# Side-chain replacements in a minibinder against the ferric uptake regulation protein

Our target is the ferric uptake regulation protein from Pseudomonadota.

Here is its sequence: MPAMPALAALHDNAIRLIRDRDAIATAARVQVLRLLLATHATVSHQSLTQAALDEGQPLDKVTLYRVLDWLVAQGLAHSVTGQDRVRRFGIADVHHGHAHFECDACGQLFCLPERASLPMPAAPDGFEARRVDITIHGRCAACARTARSNVLT

And here is the 63-residue minibinder we start from: SREELEEKFEFYAQNAIYNFDMLLKMIRRNGKGKAPLSRVDHYAKQFEFYYSKAMYYYRRLKQ

Co-folded model of the target and the binder:
Amino acid sequence: MPAMPALAALHDNAIRLIRDRDAIATAARVQVLRLLLATHATVSHQSLTQAALDEGQPLDKVTLYRVLDWLVAQGLAHSVTGQDRVRRFGIADVHHGHAHFECDACGQLFCLPERASLPMPAAPDGFEARRVDITIHGRCAACARTARSNVLT
Amino acid sequence: SREELEEKFEFYAQNAIYNFDMLLKMIRRNGKGKAPLSRVDHYAKQFEFYYSKAMYYYRRLKQ
């Protein structure tokens, strides 16, 4: 069997994050958090189910939803729903703002880094804002490259 | 800081290695008719992203 040294490091990191919340690092909690850490885009439950299957450690649907909801409640993950009404999950940004890029061509929702300087609208006087969600719409780099290649052919 | 750059390098490098290992697994499974090319493509794109980011931070550390 091939060795996966990076898997061990990602596994240990996920355990640490869960235990920092004084919680039990169950196998399902560790697996789901690790899978979220291994992707730079937000992912649907179907994508997580497939990723678990690819690893040879499948997750049943009820367990997956319970773990995802738990991770969100602990601030380890966040969820966002795209225009396709599909709920997606990514690693939480512990700051009160969330920024995403939604590709109009492939439909992926990418998490933008916290250093993306986006204008933060102020709430009206007397309002108490809790968070701001920002989504940029356009074409991701891969889809934009494909469009240019088709034109030049 | 150098500590920040090292942490970013390690994060992207570990994820690049993970996605590369999964890419190799999916290539083997595809050759056996047990996984579609879409799964191979998925891990190839993830590897490309993380590898590029890891190399960016590696070069910053070697300046």

Every structure and every effect on binding here is computed, not measured.

## Leucine in place of Arg39

We begin on the binder's second helix, with leucine in place of Arg39, and this variant comes out far behind in the prediction. In the parent sequence, meaning our best design so far, the arginine lies against the target's Gln50 and forms a salt bridge with its Asp54. Leucine is shorter and uncharged, and the variant cannot be placed on the target with confidence. The lost charge pairing is a likely cause, and we keep arginine.

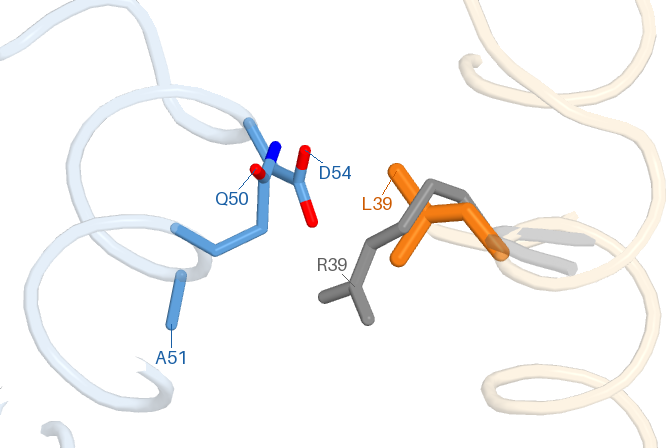
Leucine (orange) in place of Arg39 (gray), with the variant laid onto the parent's pose and target residues Gln50, Ala51 and Asp54 in blue. The close-ups each come from a single predicted structure, whose polar contacts are dashed; the description keeps to bonds found in a majority of the models.

## Glutamate in place of Lys53

Further along that helix, glutamate in place of Lys53 is expected to help. The lysine has no lasting contact with the target, whereas the glutamate forms a salt bridge with Arg115, in a target loop. Reversing the charge seems to turn a like-charged neighbour into a partner. This variant becomes the parent sequence.

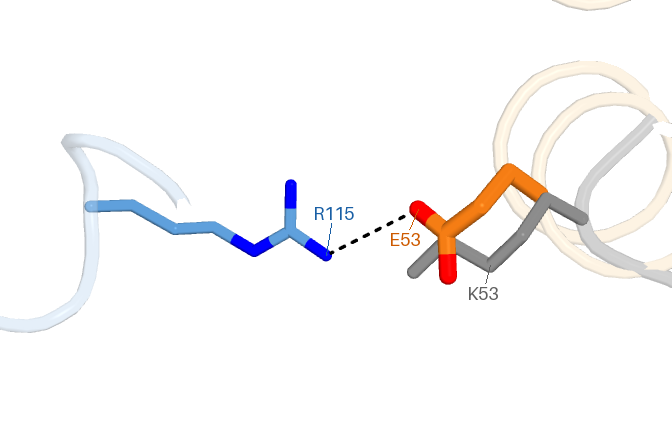
Glutamate in place of Lys53, shown with the target's Arg115.

## Glutamate in place of Tyr18

Now to the first helix, where glutamate in place of Tyr18 is expected to hurt badly. The tyrosine nestles among the target's Met4, Leu7, Leu10, Ala38 and Glu55, and hydrogen-bonds to that glutamate. The variant has no reliable binding position. Presumably this largely nonpolar patch needs the ring, and a negative charge near target Glu55 makes matters worse. Tyrosine stays.

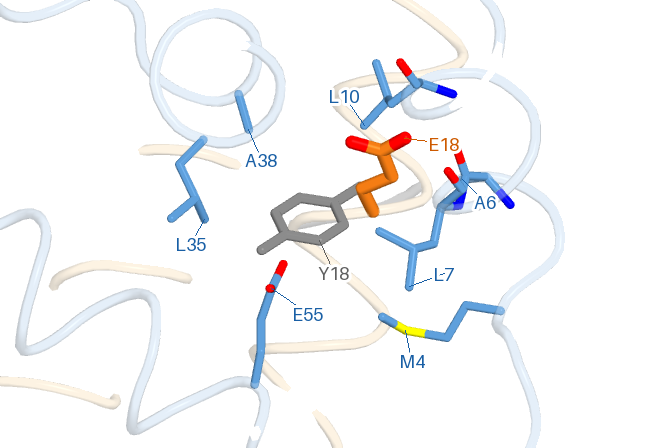
Glutamate in place of Tyr18, overlaid on the parent's pose among target residues including Leu7, Leu10, Ala38 and Glu55.

## Histidine in place of Tyr43

With histidine in place of Tyr43, on the second helix, the design falls far behind in the prediction. Tyrosine both rests on the target's Asp54 and hydrogen-bonds to it. With histidine, the modelled complex becomes uncertain. Histidine is aromatic and can donate a hydrogen bond too, but it probably lacks the reach, so we retain tyrosine.

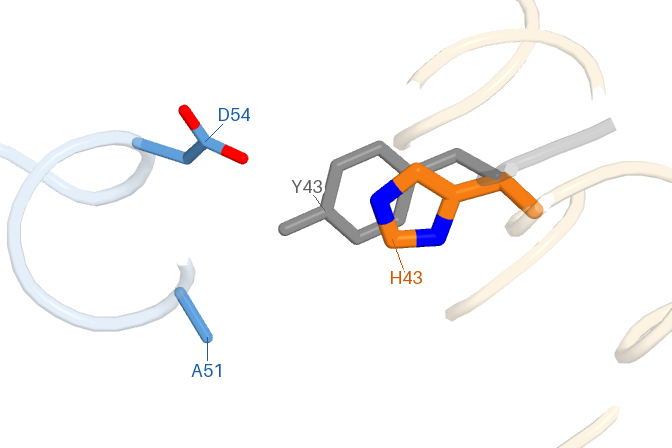
Histidine in place of Tyr43, with the target's Ala51 and Asp54.

## Proline in place of Arg28

Proline in place of Arg28, on the first helix, is expected to hurt a great deal. The arginine only grazes the target's Met1, so lost contact hardly explains why no convincing complex emerges. Think instead about the backbone: proline has no amide hydrogen to give to a helix, and may distort this one. We leave it out.

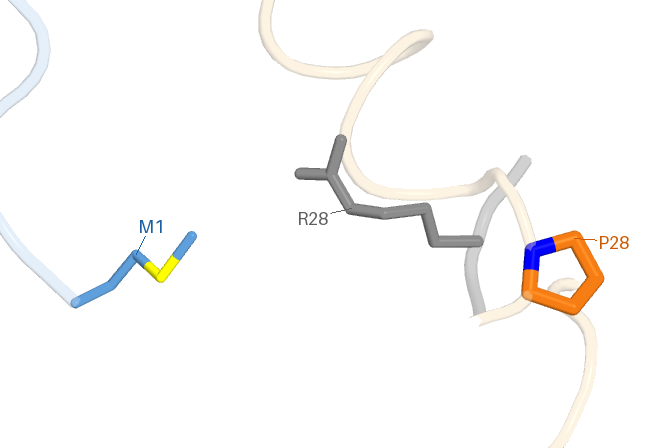
Proline in place of Arg28, superimposed on the parent's pose, with the target's Met1.

## Aspartate in place of Asn15

Next is aspartate in place of Asn15, also on the first helix, and it comes out far behind in the prediction. Asparagine sits against the target's Leu10. With aspartate, the binder docks differently, and the new side chain hydrogen-bonds to the target's Thr39 and His40, including the histidine's backbone. A charge may be poorly tolerated beside leucine, and the new bonds apparently do not make up for the rearrangement. Asparagine remains.

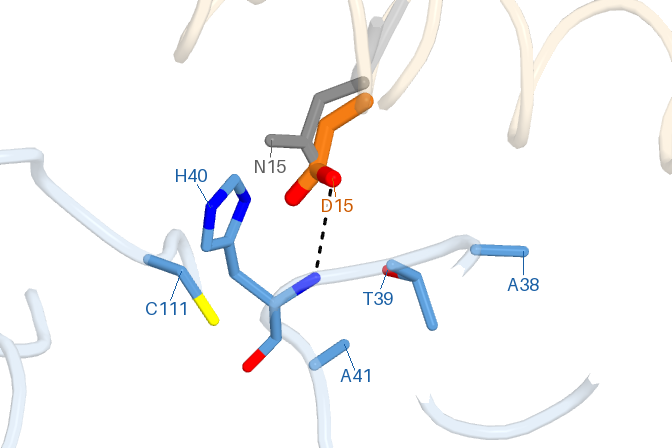
Aspartate in place of Asn15, with the parent binder laid onto the variant's pose near the target's Ala38, Thr39 and His40.

## Lysine in place of Ile17

Two residues along, lysine in place of Ile17 is expected to hurt severely. Isoleucine makes a nonpolar contact with Ala6, on a target helix, and with lysine the binder's placement is in doubt. A flexible, charged side chain is plausibly a poor cover for that small hydrophobic surface. We keep isoleucine.

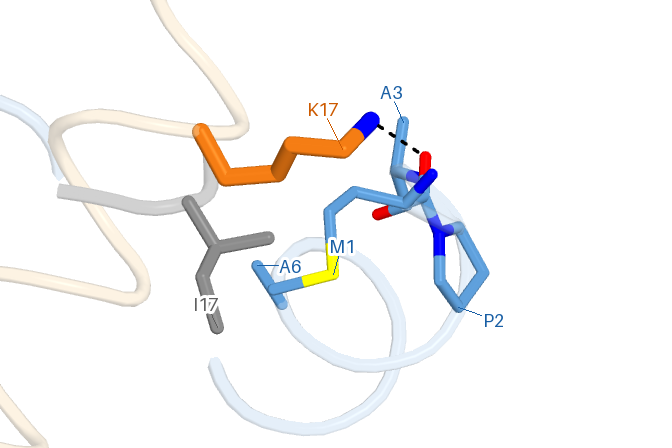
Lysine in place of Ile17, with the target's Met1, Pro2, Ala3 and Ala6.

## Tyrosine in place of Phe11

Tyrosine in place of Phe11, earlier in the first helix, lands far behind in the prediction. In the parent sequence, phenylalanine lies against the target's Leu37, His95 and His96. Tyrosine gives up that packing and hydrogen-bonds to the backbone of Leu37. Accommodating the hydroxyl appears to cost more than the bond returns, and phenylalanine stays.

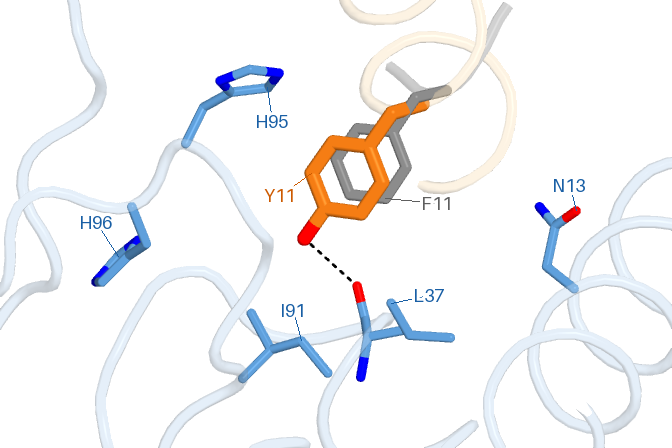
Tyrosine in place of Phe11, with target residues including Leu37, His95 and His96.

## Arginine in place of Lys25

Arginine in place of Lys25, late in the first helix, comes out about level in the prediction. Lysine hydrogen-bonds to the backbone of the target's Asp54 and Glu55, at the end of a helix, while arginine merely brushes Glu55. Perhaps those bonds matter little, or a positive charge nearby is enough. The parent sequence is unchanged.

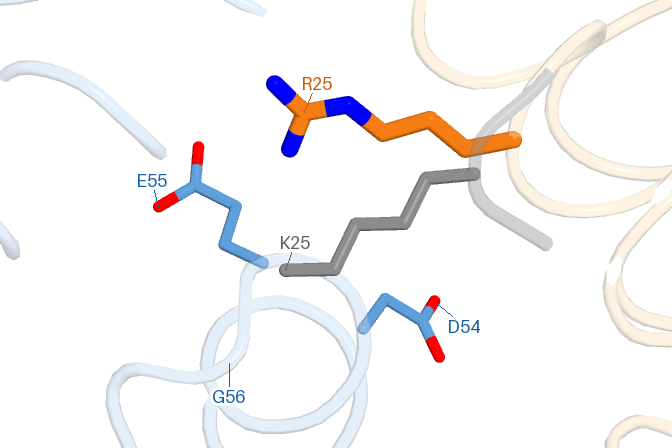
Arginine in place of Lys25, with the target's Asp54, Glu55 and Gly56.

## Methionine in place of Arg39

On the second helix, methionine in place of Arg39 is expected to hurt greatly. Without the arginine's contact with target Gln50 and its salt bridge to target Asp54, we again get no trustworthy docking. Methionine is long and flexible, yet fares as leucine does, which suggests that the charged tip is what counts. Arginine holds its place.

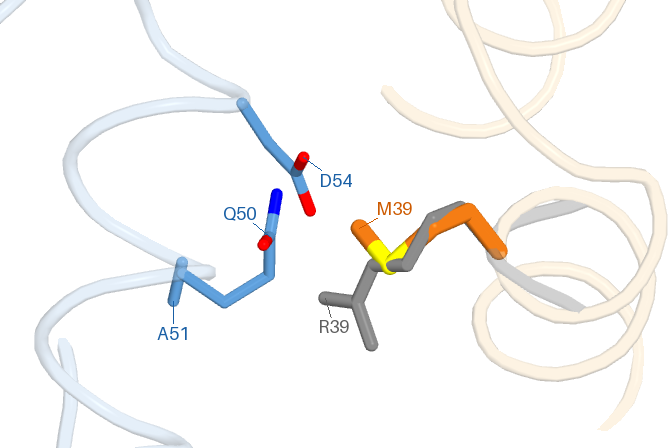
Methionine in place of Arg39, laid onto the parent's pose with the target's Gln50, Ala51 and Asp54.

## Phenylalanine in place of Tyr50

Staying on this helix, phenylalanine in place of Tyr50 comes out ahead in the prediction. Either ring rests against the target's Ala38 and Thr39, but phenylalanine gives up tyrosine's hydrogen bonds to the backbone of target Thr39 and His40. Elsewhere, the binder's Gln14 gains contact with the target's Leu10. The contacts do not fully explain the gain, though removing the hydroxyl may let the binder settle more comfortably. We carry Phe50 forward alongside Glu53.

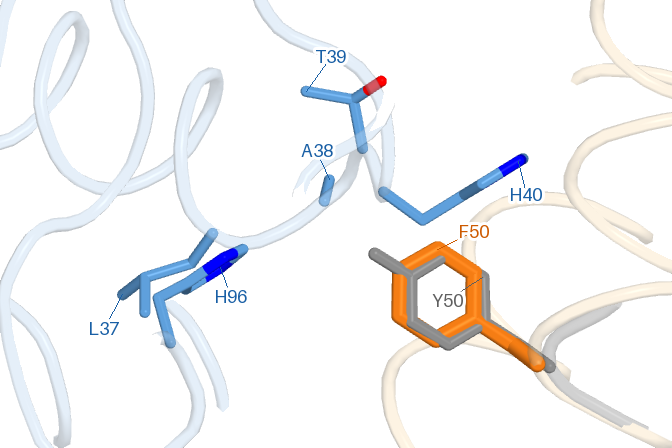
Phenylalanine in place of Tyr50, with target residues including Ala38, Thr39 and His40.

## Serine in place of Gln14

Back on the first helix, serine in place of Gln14 is expected to make little difference. Serine touches the target's Leu10 as glutamine does, and the binder's Asn15 picks up contact with target Ala38. Side-chain length seems to matter little between these two polar residues, and we stay with glutamine.

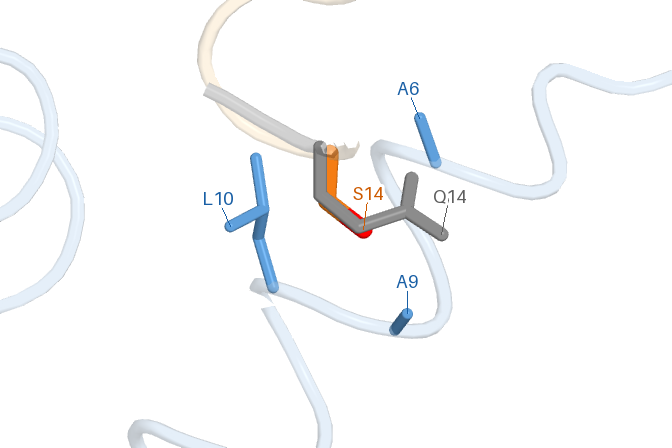
Serine in place of Gln14, with the target's Ala6, Ala9 and Leu10.

## Threonine in place of Lys8

Threonine in place of Lys8, early in the first helix, comes out behind in the prediction. Lysine just skims the target's His95, and threonine makes no consistent contact. So small a change at the interface explains little; threonine's branching near the backbone may simply suit a helix less well. We retain lysine.

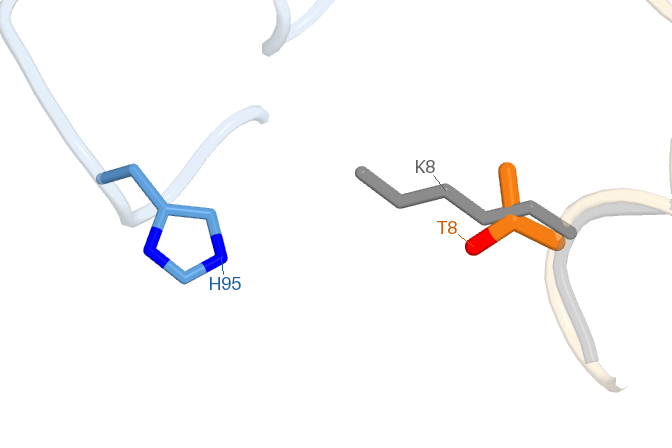
Threonine in place of Lys8, with the target's His95.

## Tyrosine in place of Phe49

On the second helix, tyrosine in place of Phe49 leaves the prediction essentially where it is. Both rings lean on His40, in a target loop, and the hydroxyl finds no new partner on the target. The ring appears to supply the contact either way, so the parent sequence keeps phenylalanine.

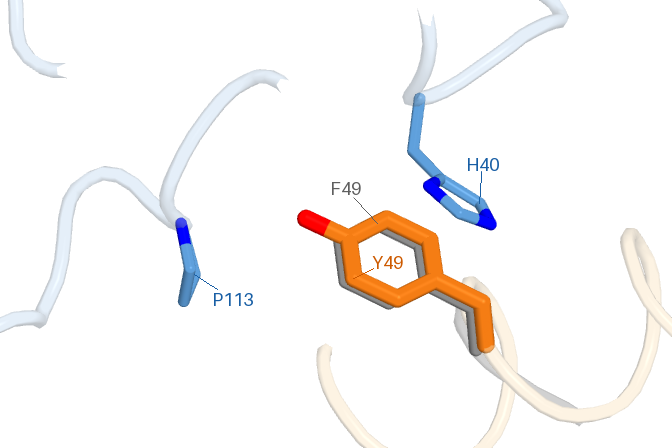
Tyrosine in place of Phe49, with the target's His40 and Pro113.

## Arginine in place of Lys25, alongside Phe50

We return to arginine in place of Lys25, now in a binder carrying Phe50, and the prediction is again about even. This time arginine preserves lysine's hydrogen bonds to the backbone of target Asp54 and Glu55. Since the outcome is similar with or without those bonds, they are probably not decisive. Lysine remains.

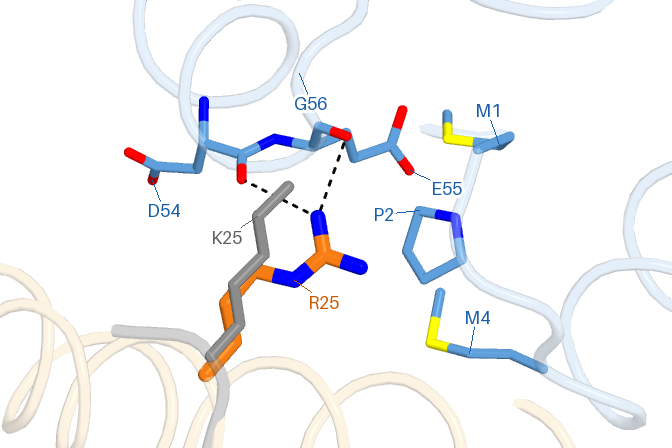
Arginine in place of Lys25, with target residues including Met4, Asp54, Glu55 and Gly56.

## Glutamate in place of Gln46

Glutamate in place of Gln46, on the second helix, is expected to help. In the parent sequence, glutamine hydrogen-bonds to the backbone of target Ala38, and both touches and hydrogen-bonds to target Thr39. Glutamate keeps the Thr39 contacts and trades the Ala38 bond for bonds to the side chain and backbone of target His40. The binder's Asn15 also comes to rest against Ala38. A carboxylate is a strong hydrogen-bond acceptor, which probably suits the donors along this loop. We keep this replacement.

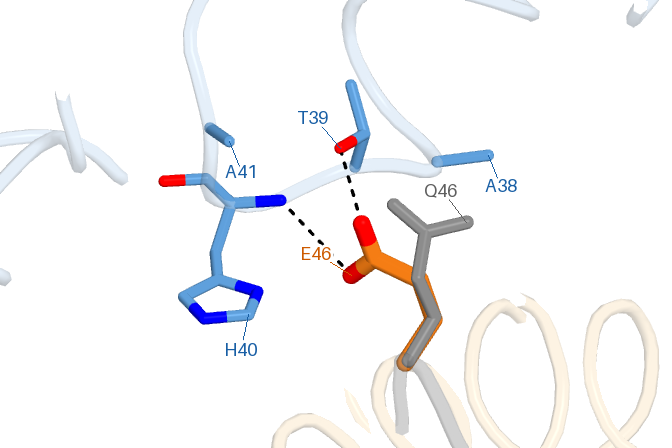
Glutamate in place of Gln46, with the target's Ala38, Thr39, His40 and Ala41.

## The resulting design

The best design overall has glutamate in place of Gln46, phenylalanine in place of Tyr50 and glutamate in place of Lys53. It comes out far ahead of the start in the prediction, with a confidently modelled interface.

Here is its sequence: SREELEEKFEFYAQNAIYNFDMLLKMIRRNGKGKAPLSRVDHYAKEFEFFYSEAMYYYRRLKQ

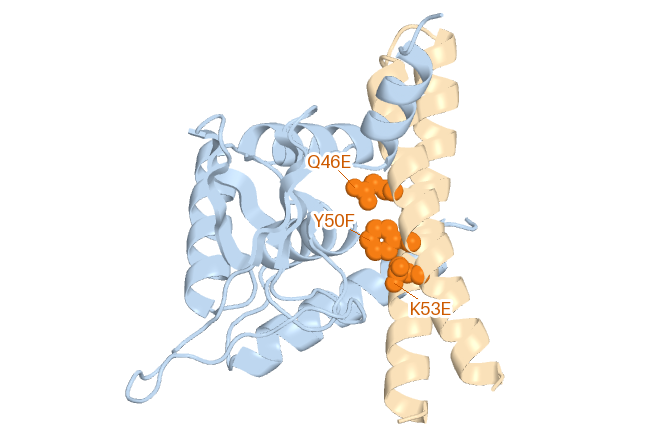
The whole complex, with the target in pale blue, the binder in pale orange and the side chains that differ from the start as orange spheres.

## What this target wants from a binder

Along the binder's first helix, the predictions favor hydrophobic packing: Phe11 on the target's Leu37, Ile17 on its Ala6, and Tyr18 among its Leu7, Leu10 and Ala38, with the hydroxyl reaching its Glu55. They also favor a neutral Asn15 in the binder beside that patch.

Around the target's Asp54, they favor a positive charge at binder position 39 and tyrosine's long reach at position 43. For the target loop holding Thr39 and His40, they favor a carboxylate at binder position 46, an aromatic ring at 49 and a ring without a hydroxyl at 50. Opposite the target's Arg115, they favor an acidic residue at binder position 53.

There is some freedom in the binder, since serine at 14, arginine at 25 and tyrosine at 49 each leave predicted binding about the same. The predictions argue against the charges tried at 15, 17 and 18, nonpolar residues at 39, histidine at 43, and residues that suit helices poorly, such as proline at 28 or threonine at 8. They also argue against tyrosine at 11, a reminder that a new hydrogen bond may be worth less than the packing it displaces.